# Design review: a nanobody against a Mesonia DUF4286 family protein

The target is a DUF4286 family protein from Mesonia: MFIFNITVNIQEDIQEAWVDWVKHTYMPRMLSLDTFSKAVMTRVLVEEEMGGYTYSIQYTVPNKTKLESFRAKNKNPLGETPMLFKDKFVYFTTELHIIDEQ

The starting nanobody, numbered sequentially along its chain: QVQLQESGGGLVQPGGSLRLSCAASGSLLSGYIIGWYRQAPGKQRELVAAIMSTGGTLYADSVKGRFTISRDNAKNTVYLQMNSLKPEDTAVYYCTAENVERGLYYWGQGTQVTVSS

Modelled complex:
């Protein structure tokens, strides 16, 4: 079992629309693919005053072959995003191997 | 092909109210993200408000608490209620409709709002 994680920092002024788009459009679209079995969206808690807000979106993947196939086909894991978000977010991805879950 | 027609602009005194309408033809707006942008003379065009297809809203800091965007899918129309208007709200206001998944993005012709005594 693997996790495909996307960490996104967004500007403060798009927070409500961004969260709505992720919850109701982006995550359902990703789950409609054969790749992912579960999605979890979290807000990263920070104690320092940093610009914007940071979110993590974690997708569960059953095996490495499916994860590699997804990456090969999807160079931009967020896909097309609304124009109102242009230049208002940055992101990076990490791939995790689930070692244990209790 | 979607066509957007703005209406409801005009001259109003400071502190007054206007309601802008954006009516669409050629397609239903229910699947679209709708934005209101404005452009004052000599200024860059800026986002004023937006409403997501699912109801989430976004407002520029300069209009928060004074402007309200709303959607009436039965009338295929989006509204911008503008209260407590200030001279700095004077601009041409444009409606936009975006379907991100289909790569479709449309602009209206604009409506003039003038706030002046």
């Amino acid at each position: 079992m693997f996790i495909f994680n996307i960490t996104v920092n967004i500007q403060e002024d798009i927070q409500e629309a961004w969260v709505d788009w992720v919850k109701h459009t982006y995550m359902p679209r990703m789950l409609s693919l054969d790749t992912f079995s579960k999605a979890v969206m979290t807000r990263v808690l920070v104690e320092e005053e940093m610009g914007g807000y940071t979110y993590s979106i974690q997708y569960t993947v059953p095996n490495k072959t499916k994860l590699e196939s997804f990456r090969a086909k999807n160079k931009n894991p967020l896909g097309e995003t609304p124009m109102l978000f242009k230049d208002k977010f940055v992101y990076f991805t990490t791939e995790l191997h689930i070692i244990d879950e209790q | 092909q979607v066509q957007l027609q703005e209406s409801g602009g005009g001259l109003v005194q400071p502190g007054g109210s206007l309601r802008l309408s954006c009516a669409a033809s050629g397609s239903l707006l229910s699947g679209y993200i709708i934005g209101w942008y404005r452009q004052a003379p000599g200024k860059q065009r800026e986002l004023v408000a937006a409403i997501m297809s699912t109801g989430g809203t976004l407002y520029a800091d300069s209009v928060k608490g004074r402007f309200t965007i709303s959607r009436d899918n039965a009338k295929n129309t989006v509204y911008l209620q503008m209260n407590s208007l200030k001279p700095e709200d004077t601009a041409v206001y444009y409606c936009t409709a975006e379907n991100v998944e289909r790569g479709l993005y449309y602009w209206g012709q604009g409506t003039q709002v003038t706030v002046s005594s």

Every structure and binding verdict here comes from computation rather than experiment.

1. All told, the p.Arg102Leu variant is predicted to bind no differently from the starting design, which remains the reference, the best design so far. In the binder's CDR3, neither Arg102 nor Leu102 makes a lasting contact with the target, which probably explains why the charge matters so little.

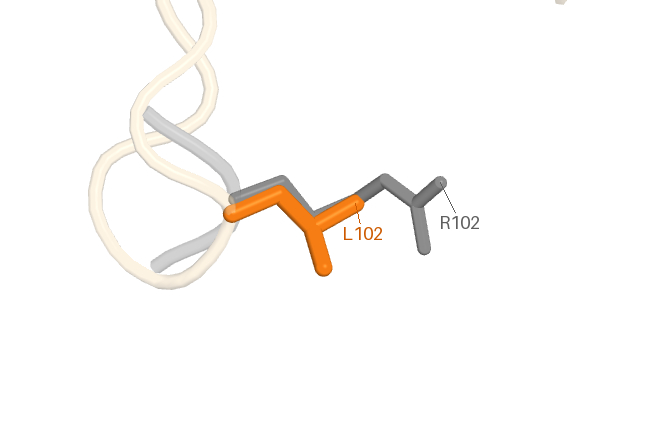
The p.Arg102Leu change, with the old side chain gray and the new one orange; target residues, blue in close-ups, are too distant to appear. Only one of the repeated predictions is pictured each time, with dashes for its possible hydrogen bonds; a bond that most other predictions lack is treated as absent in the text.

2. Looking at p.Glu98Tyr, the predicted binding verdict is unfavorable. Glu98 in CDR3 lies against target Pro82 and Met83 and hydrogen-bonds to the Met83 backbone. With tyrosine, the binder cannot be placed reliably on the target. The ring may be unable to reproduce the carboxylate's bond in the space available.

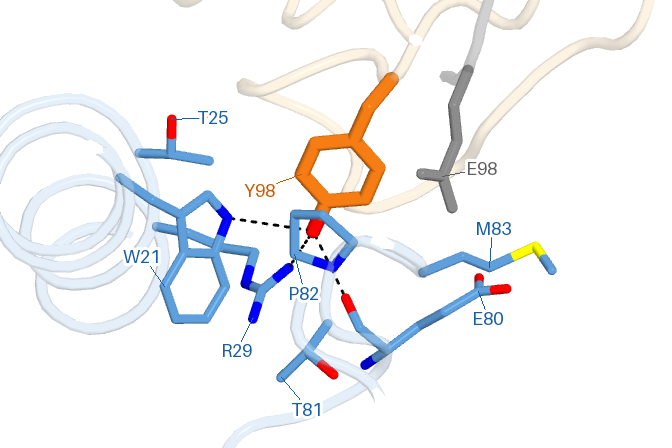
The p.Glu98Tyr change beside target Trp21, Thr25, Arg29 and Glu80 to Met83.

3. After p.Gly56Asp and p.Tyr105Phe, the binder is expected to bind more loosely. In the reference, Gly56 in CDR2 grazes target Asp20, and Tyr105 in CDR3 rests on target Met83. The variant has no dependable bound model. Repulsion between the new aspartate and Asp20 is plausible, but its effect cannot be separated from the loss of the tyrosine hydroxyl.

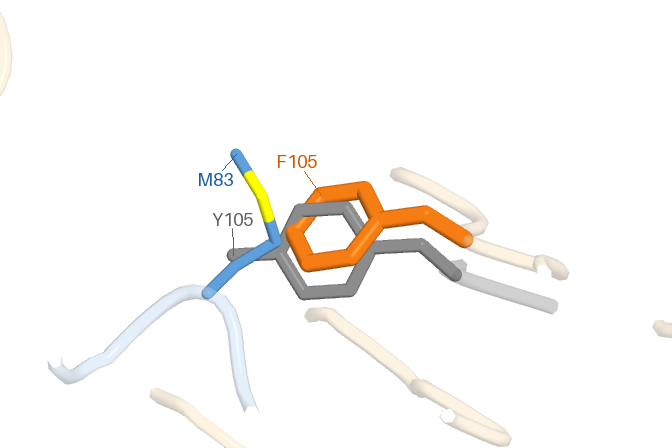
The p.Tyr105Phe change beside target Met83.

4. If p.Ile33Phe is applied to the binder, predicted binding goes down. Ile33 in CDR1 sits against target Pro82, and with phenylalanine the binding arrangement becomes uncertain. Both side chains are hydrophobic, so the size or shape of the ring is the likelier problem.

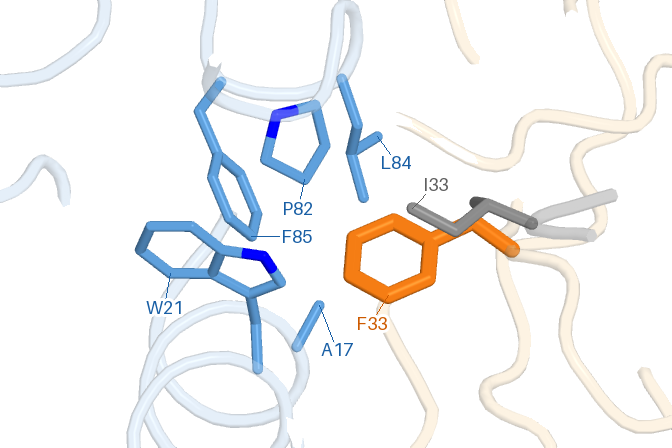
The p.Ile33Phe change among target Ala17, Trp21, Pro82, Leu84 and Phe85.

5. All told, the variant with p.Gly55Asp and p.Glu98Gln is predicted to bind more weakly, and its position on the target is unresolved. Gly55 in CDR2 has no stable contact to lose, whereas binder Glu98 bonds to the backbone of target Met83. Glutamine is similar in size but neutral, and may accept that bond less well. Replacing the flexible glycine could also strain CDR2.

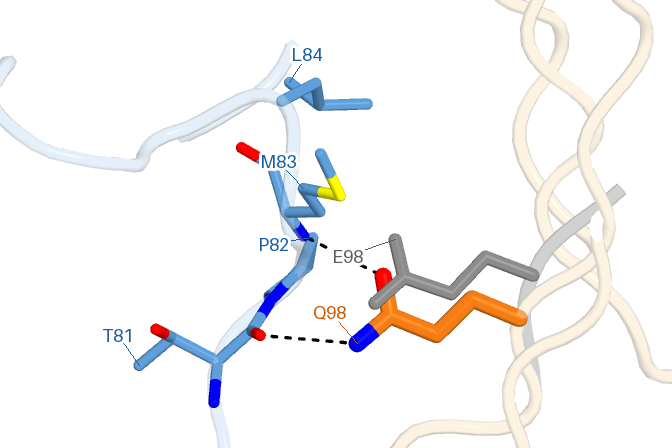
The p.Glu98Gln change beside target Thr81, Pro82, Met83 and Leu84.

6. Looking at p.Glu98Phe, the computed verdict is unfavorable. No trustworthy complex emerges, and a phenyl ring cannot replace the hydrogen bond from binder Glu98 to target Met83. Together with the tyrosine and glutamine variants, this suggests that the carboxylate itself suits this stretch of target backbone.

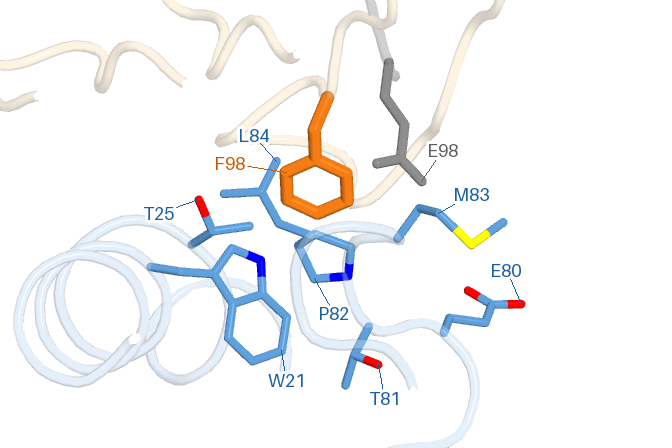
The p.Glu98Phe change near target Trp21, Thr25 and Glu80 to Leu84.

7. After p.Ala50Ile and p.Thr54Met, both in CDR2, the binder is predicted to bind more loosely. In the reference, Ala50 just reaches target Leu84, while Thr54 hydrogen-bonds to target Asp20 and leans on His24. The variant's contacts cannot be read with confidence. Methionine lacks the bonding hydroxyl and isoleucine may crowd Leu84, so either could be responsible.

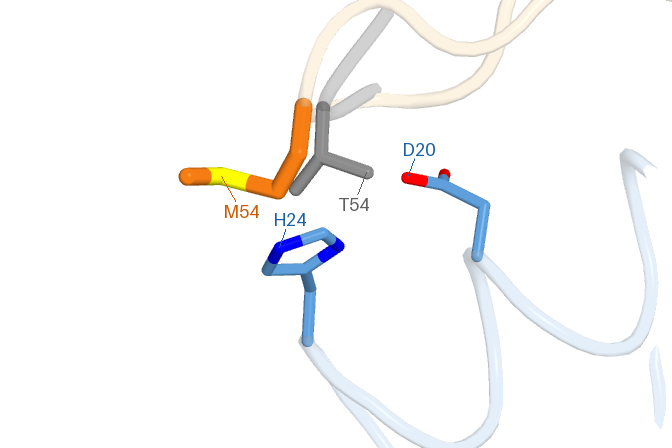
The p.Thr54Met change beside target Asp20 and His24.

8. If p.Ile33Leu and p.Tyr105Phe are applied, modelled binding goes down. Binder Ile33 and Tyr105 meet the neighboring target residues Pro82 and Met83, respectively. Although both changes are conservative, the binder no longer settles into a clear orientation, so there are no new contacts to explain the loss.

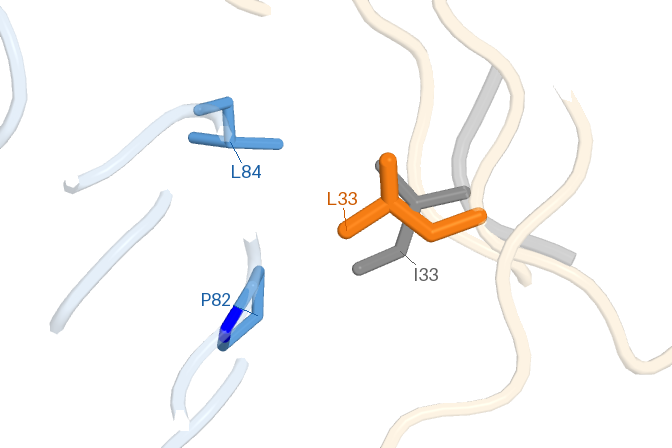
The p.Ile33Leu change beside target Pro82 and Leu84.

9. All told, the p.Gly56Val variant is predicted to bind far more strongly, and it becomes the reference. Where glycine only brushes target Asp20, valine lies against Glu16, Ala17 and Asp20 on the target helix. Binder Thr54 also gains packing against Asp20, and binder Glu101 against target Thr25. A compact, branched side chain probably fills a gap, covering the alanine and the carbon portions of the acidic residues without adding charge.

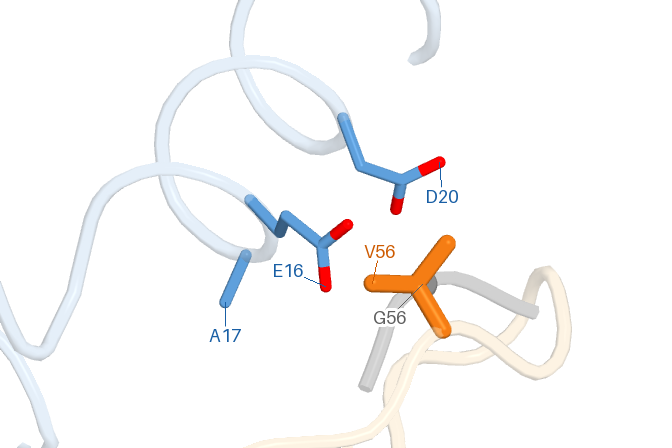
The p.Gly56Val change beside target Glu16, Ala17 and Asp20.

10. Looking at p.Leu58Phe with p.Val100Phe, the predicted verdict is favorable, and both enter the reference. In CDR2, position 58 shifts from target Ile14 and Ala17 to Asp13 and Ile14. In CDR3, Phe100 keeps valine's contacts with target Glu80, Thr81 and Pro82 and also reaches Trp21 and Arg29. This bridge from loop to helix may supply the gain, though neither change is tested alone. Elsewhere, binder Ile33 picks up target Leu84, binder Glu98 loses its packing against target Met83, and framework Asp61 comes near the similarly charged target Asp13.

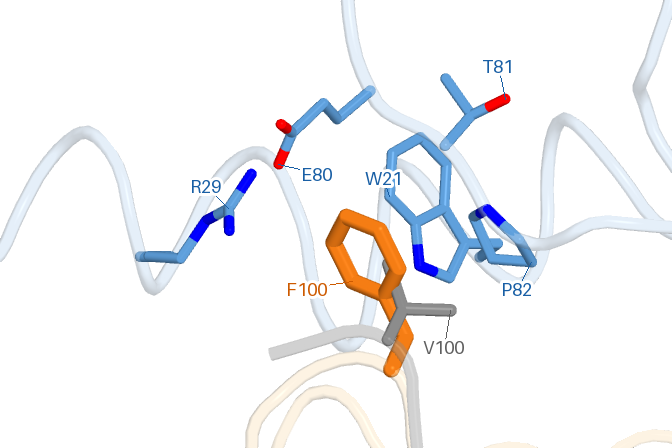
The p.Val100Phe change among target Trp21, Arg29, Glu80, Thr81 and Pro82.

11. After p.Thr54Asn, p.Phe100Ile and p.Tyr105Asn, the binder is expected to bind far more loosely. The changes alter the partners of target Asp20 and His24, of the patch around Trp21 and Pro82, and of Met83, and no credible bound arrangement remains. Losing both aromatic rings probably costs substantial packing, but each change's share is unknown.

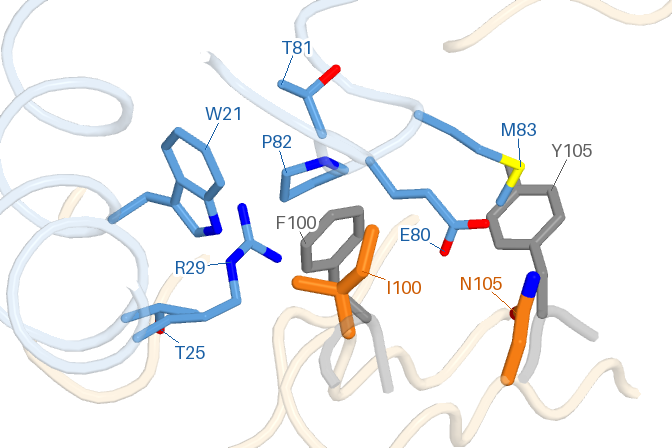
The p.Phe100Ile and p.Tyr105Asn changes near target Trp21, Thr25, Arg29 and Glu80 to Met83.

12. If p.Arg102Leu is applied to the current reference, predicted binding stays flat, and the change is not kept. As in the starting design, neither side chain engages the target consistently.

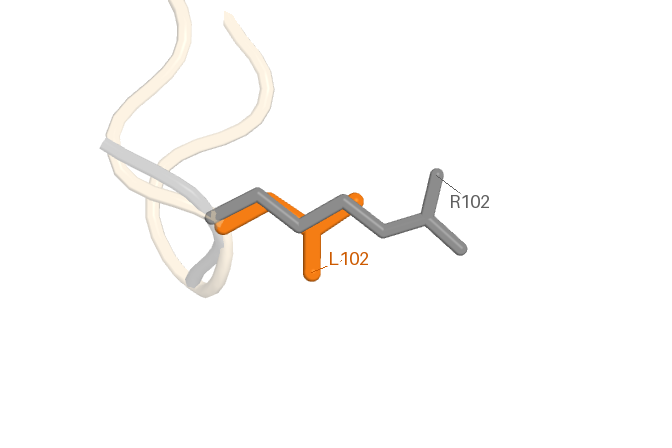
The p.Arg102Leu change, with no target residue near enough to draw.

13. All told, the variant with p.Ser53Pro, p.Phe58Ala and p.Glu101Asn is predicted to bind more strongly, and it becomes the reference. Binder position 53 has no persistent contact before or after. Ala58 keeps target Ile14 but gives up Asp13, and Asn101 only skims target Thr25 and Arg29, whereas glutamate rests on Thr25. Meanwhile binder Ala50 closes on target Leu84, and binder Glu98 regains its packing against target Met83. Contacts at the changed positions do not explain the gain; proline may stiffen CDR2, or the smaller residues may let the binder seat better.

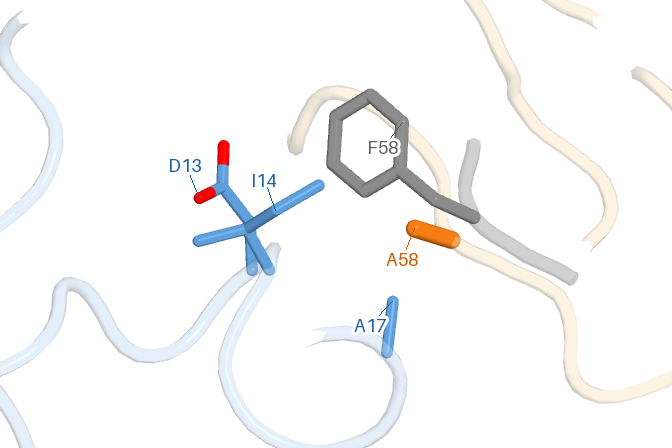
The p.Phe58Ala change beside target Asp13, Ile14 and Ala17.

14. Looking at p.Gly103Arg, the computed verdict is neutral, and the reference stands. Gly103 in CDR3 has no regular partner, while arginine forms a salt bridge with target Glu80 but also approaches the positive target Arg29. Binder Tyr37 and Trp107 gain contact with target Met83, and Tyr37 hydrogen-bonds to the backbone of target Leu84. However, binder Ala50 and Glu98 lose their packing against Leu84 and Met83, respectively. The gains and losses appear to cancel.

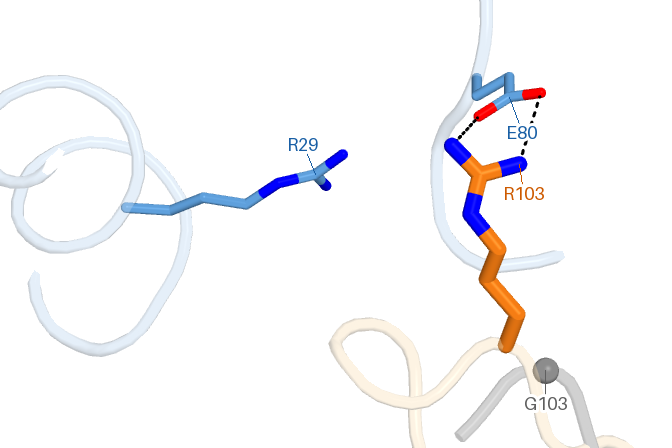
The p.Gly103Arg change beside target Arg29 and Glu80.

15. After p.Thr54Ser, p.Ala58Gly and p.Phe100Leu, the binder is predicted to bind more loosely. Ser54 keeps the hydrogen bond to target Asp20 but loses threonine's packing against Asp20 and His24. Gly58 hardly reaches target Asp13 and Ile14. Leu100 bonds through its backbone to target Arg29 but lacks the ring's contacts with Trp21 and Glu80 to Pro82. Binder Leu47 gains target Ile14, and binder Glu98 bonds to the backbone of target Leu84, yet these additions apparently fail to offset the lost packing.

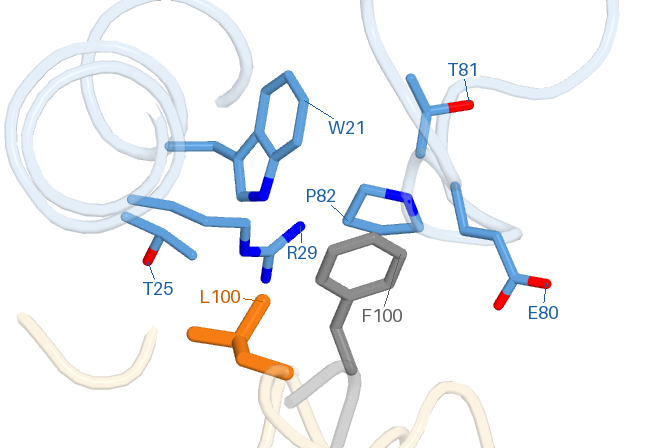
The p.Phe100Leu change among target Trp21, Thr25, Arg29 and Glu80 to Pro82.

16. If p.Ile33Leu, p.Phe100Ala and p.Tyr105Leu are applied, predicted binding goes down. Leu33 still meets target Pro82 and Leu84, and Leu105 still meets target Met83, now joined by binder Tyr37 and Trp107. Ala100, however, makes only glancing contact with target Trp21 and Thr25 and loses Glu80 to Pro82. The missing ring is the likeliest cause, although this variant does not isolate it.

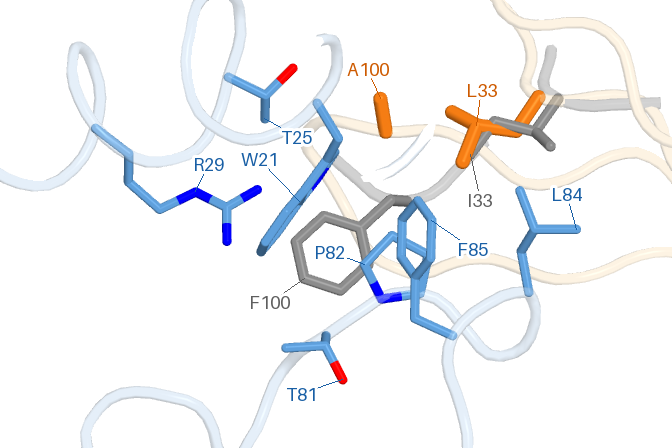
The p.Phe100Ala and p.Ile33Leu changes near target Trp21, Thr25, Arg29, Thr81, Pro82, Leu84 and Phe85.

17. All told, the p.Val56His variant is predicted to bind far more weakly. In the reference, binder Val56 covers target Glu16 and Asp20. Histidine keeps Asp20 and adds a hydrogen bond to it, but loses Glu16. The site seems to value a compact nonpolar fit above an extra polar bond, though the contacts only partly explain so large a drop.

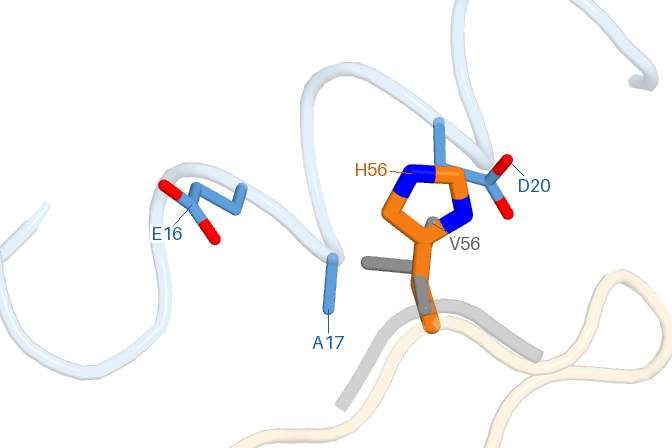
The p.Val56His change beside target Glu16, Ala17 and Asp20.

18. Looking at p.Met52Tyr, p.Thr57Trp and p.Tyr105Phe, the predicted verdict is strongly unfavorable. In the reference's CDR2, Met52 lies against target Ala17 and Trp21 and Thr57 brushes target Glu16, while binder Tyr105 meets target Met83. The variant cannot be positioned with confidence. Bulky rings in CDR2 may crowd the target helix, but p.Tyr105Phe, present in variants 3 and 8 as well, could contribute.

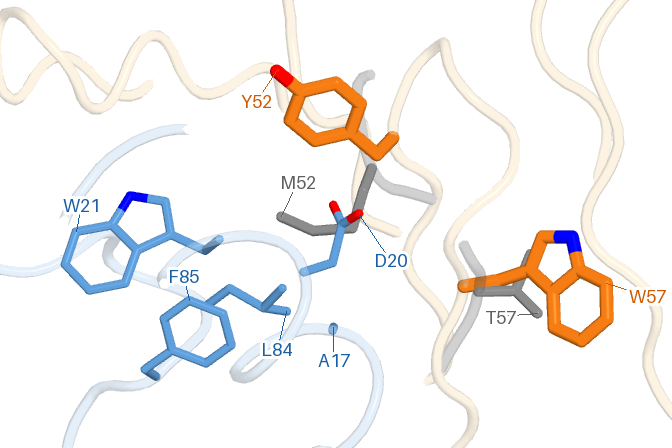
The p.Met52Tyr and p.Thr57Trp changes laid onto the reference's pose, near target Ala17, Asp20, Trp21, Leu84 and Phe85.

The best design overall is variant 13, which differs from the start by p.Ser53Pro, p.Gly56Val, p.Leu58Ala, p.Val100Phe and p.Glu101Asn. Its interface is modelled with confidence, and it is predicted to bind far better than the starting nanobody.

Its sequence is: QVQLQESGGGLVQPGGSLRLSCAASGSLLSGYIIGWYRQAPGKQRELVAAIMPTGVTAYADSVKGRFTISRDNAKNTVYLQMNSLKPEDTAVYYCTAENFNRGLYYWGQGTQVTVSS

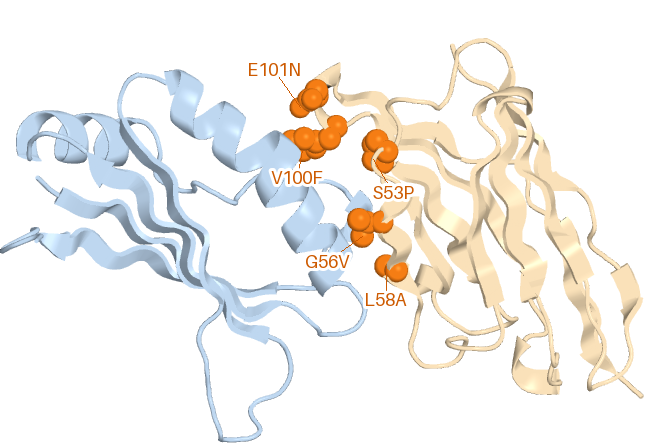
The whole final complex, with the target pale blue, the binder pale orange and the side chains that differ from the start shown as orange spheres.

The predictions favor a binder that fits closely against both the target helix from Glu16 to His24 and the target segment from Glu80 to Leu84. On the helix, they favor a compact nonpolar residue at binder position 56, where valine gives the only gain traced to a single change. Beside it, the flexible Met52 covers target Ala17 and Trp21, and Thr54 offers both a hydroxyl for target Asp20 and packing against His24. An aromatic ring at binder position 100 appears best for spanning target Trp21 and the Glu80 to Pro82 loop, although that evidence comes from combined changes.

Along target Pro82 to Leu84, the predictions favor keeping the binder's aliphatic Ile33, small Ala50, backbone-bonding Glu98 and Tyr105, with framework Leu47 also meeting Leu84. Alanine appears sufficient at binder position 58, opposite target Ile14, while the changes tried at 102 and 103 bring no predicted benefit. The predictions argue against aromatic rings at 33 and 98 and histidine at 56. Less certainly, they also disfavor aspartate at 56, bulky additions at 50, 52, 54 or 57, and any side chain smaller than phenylalanine at 100.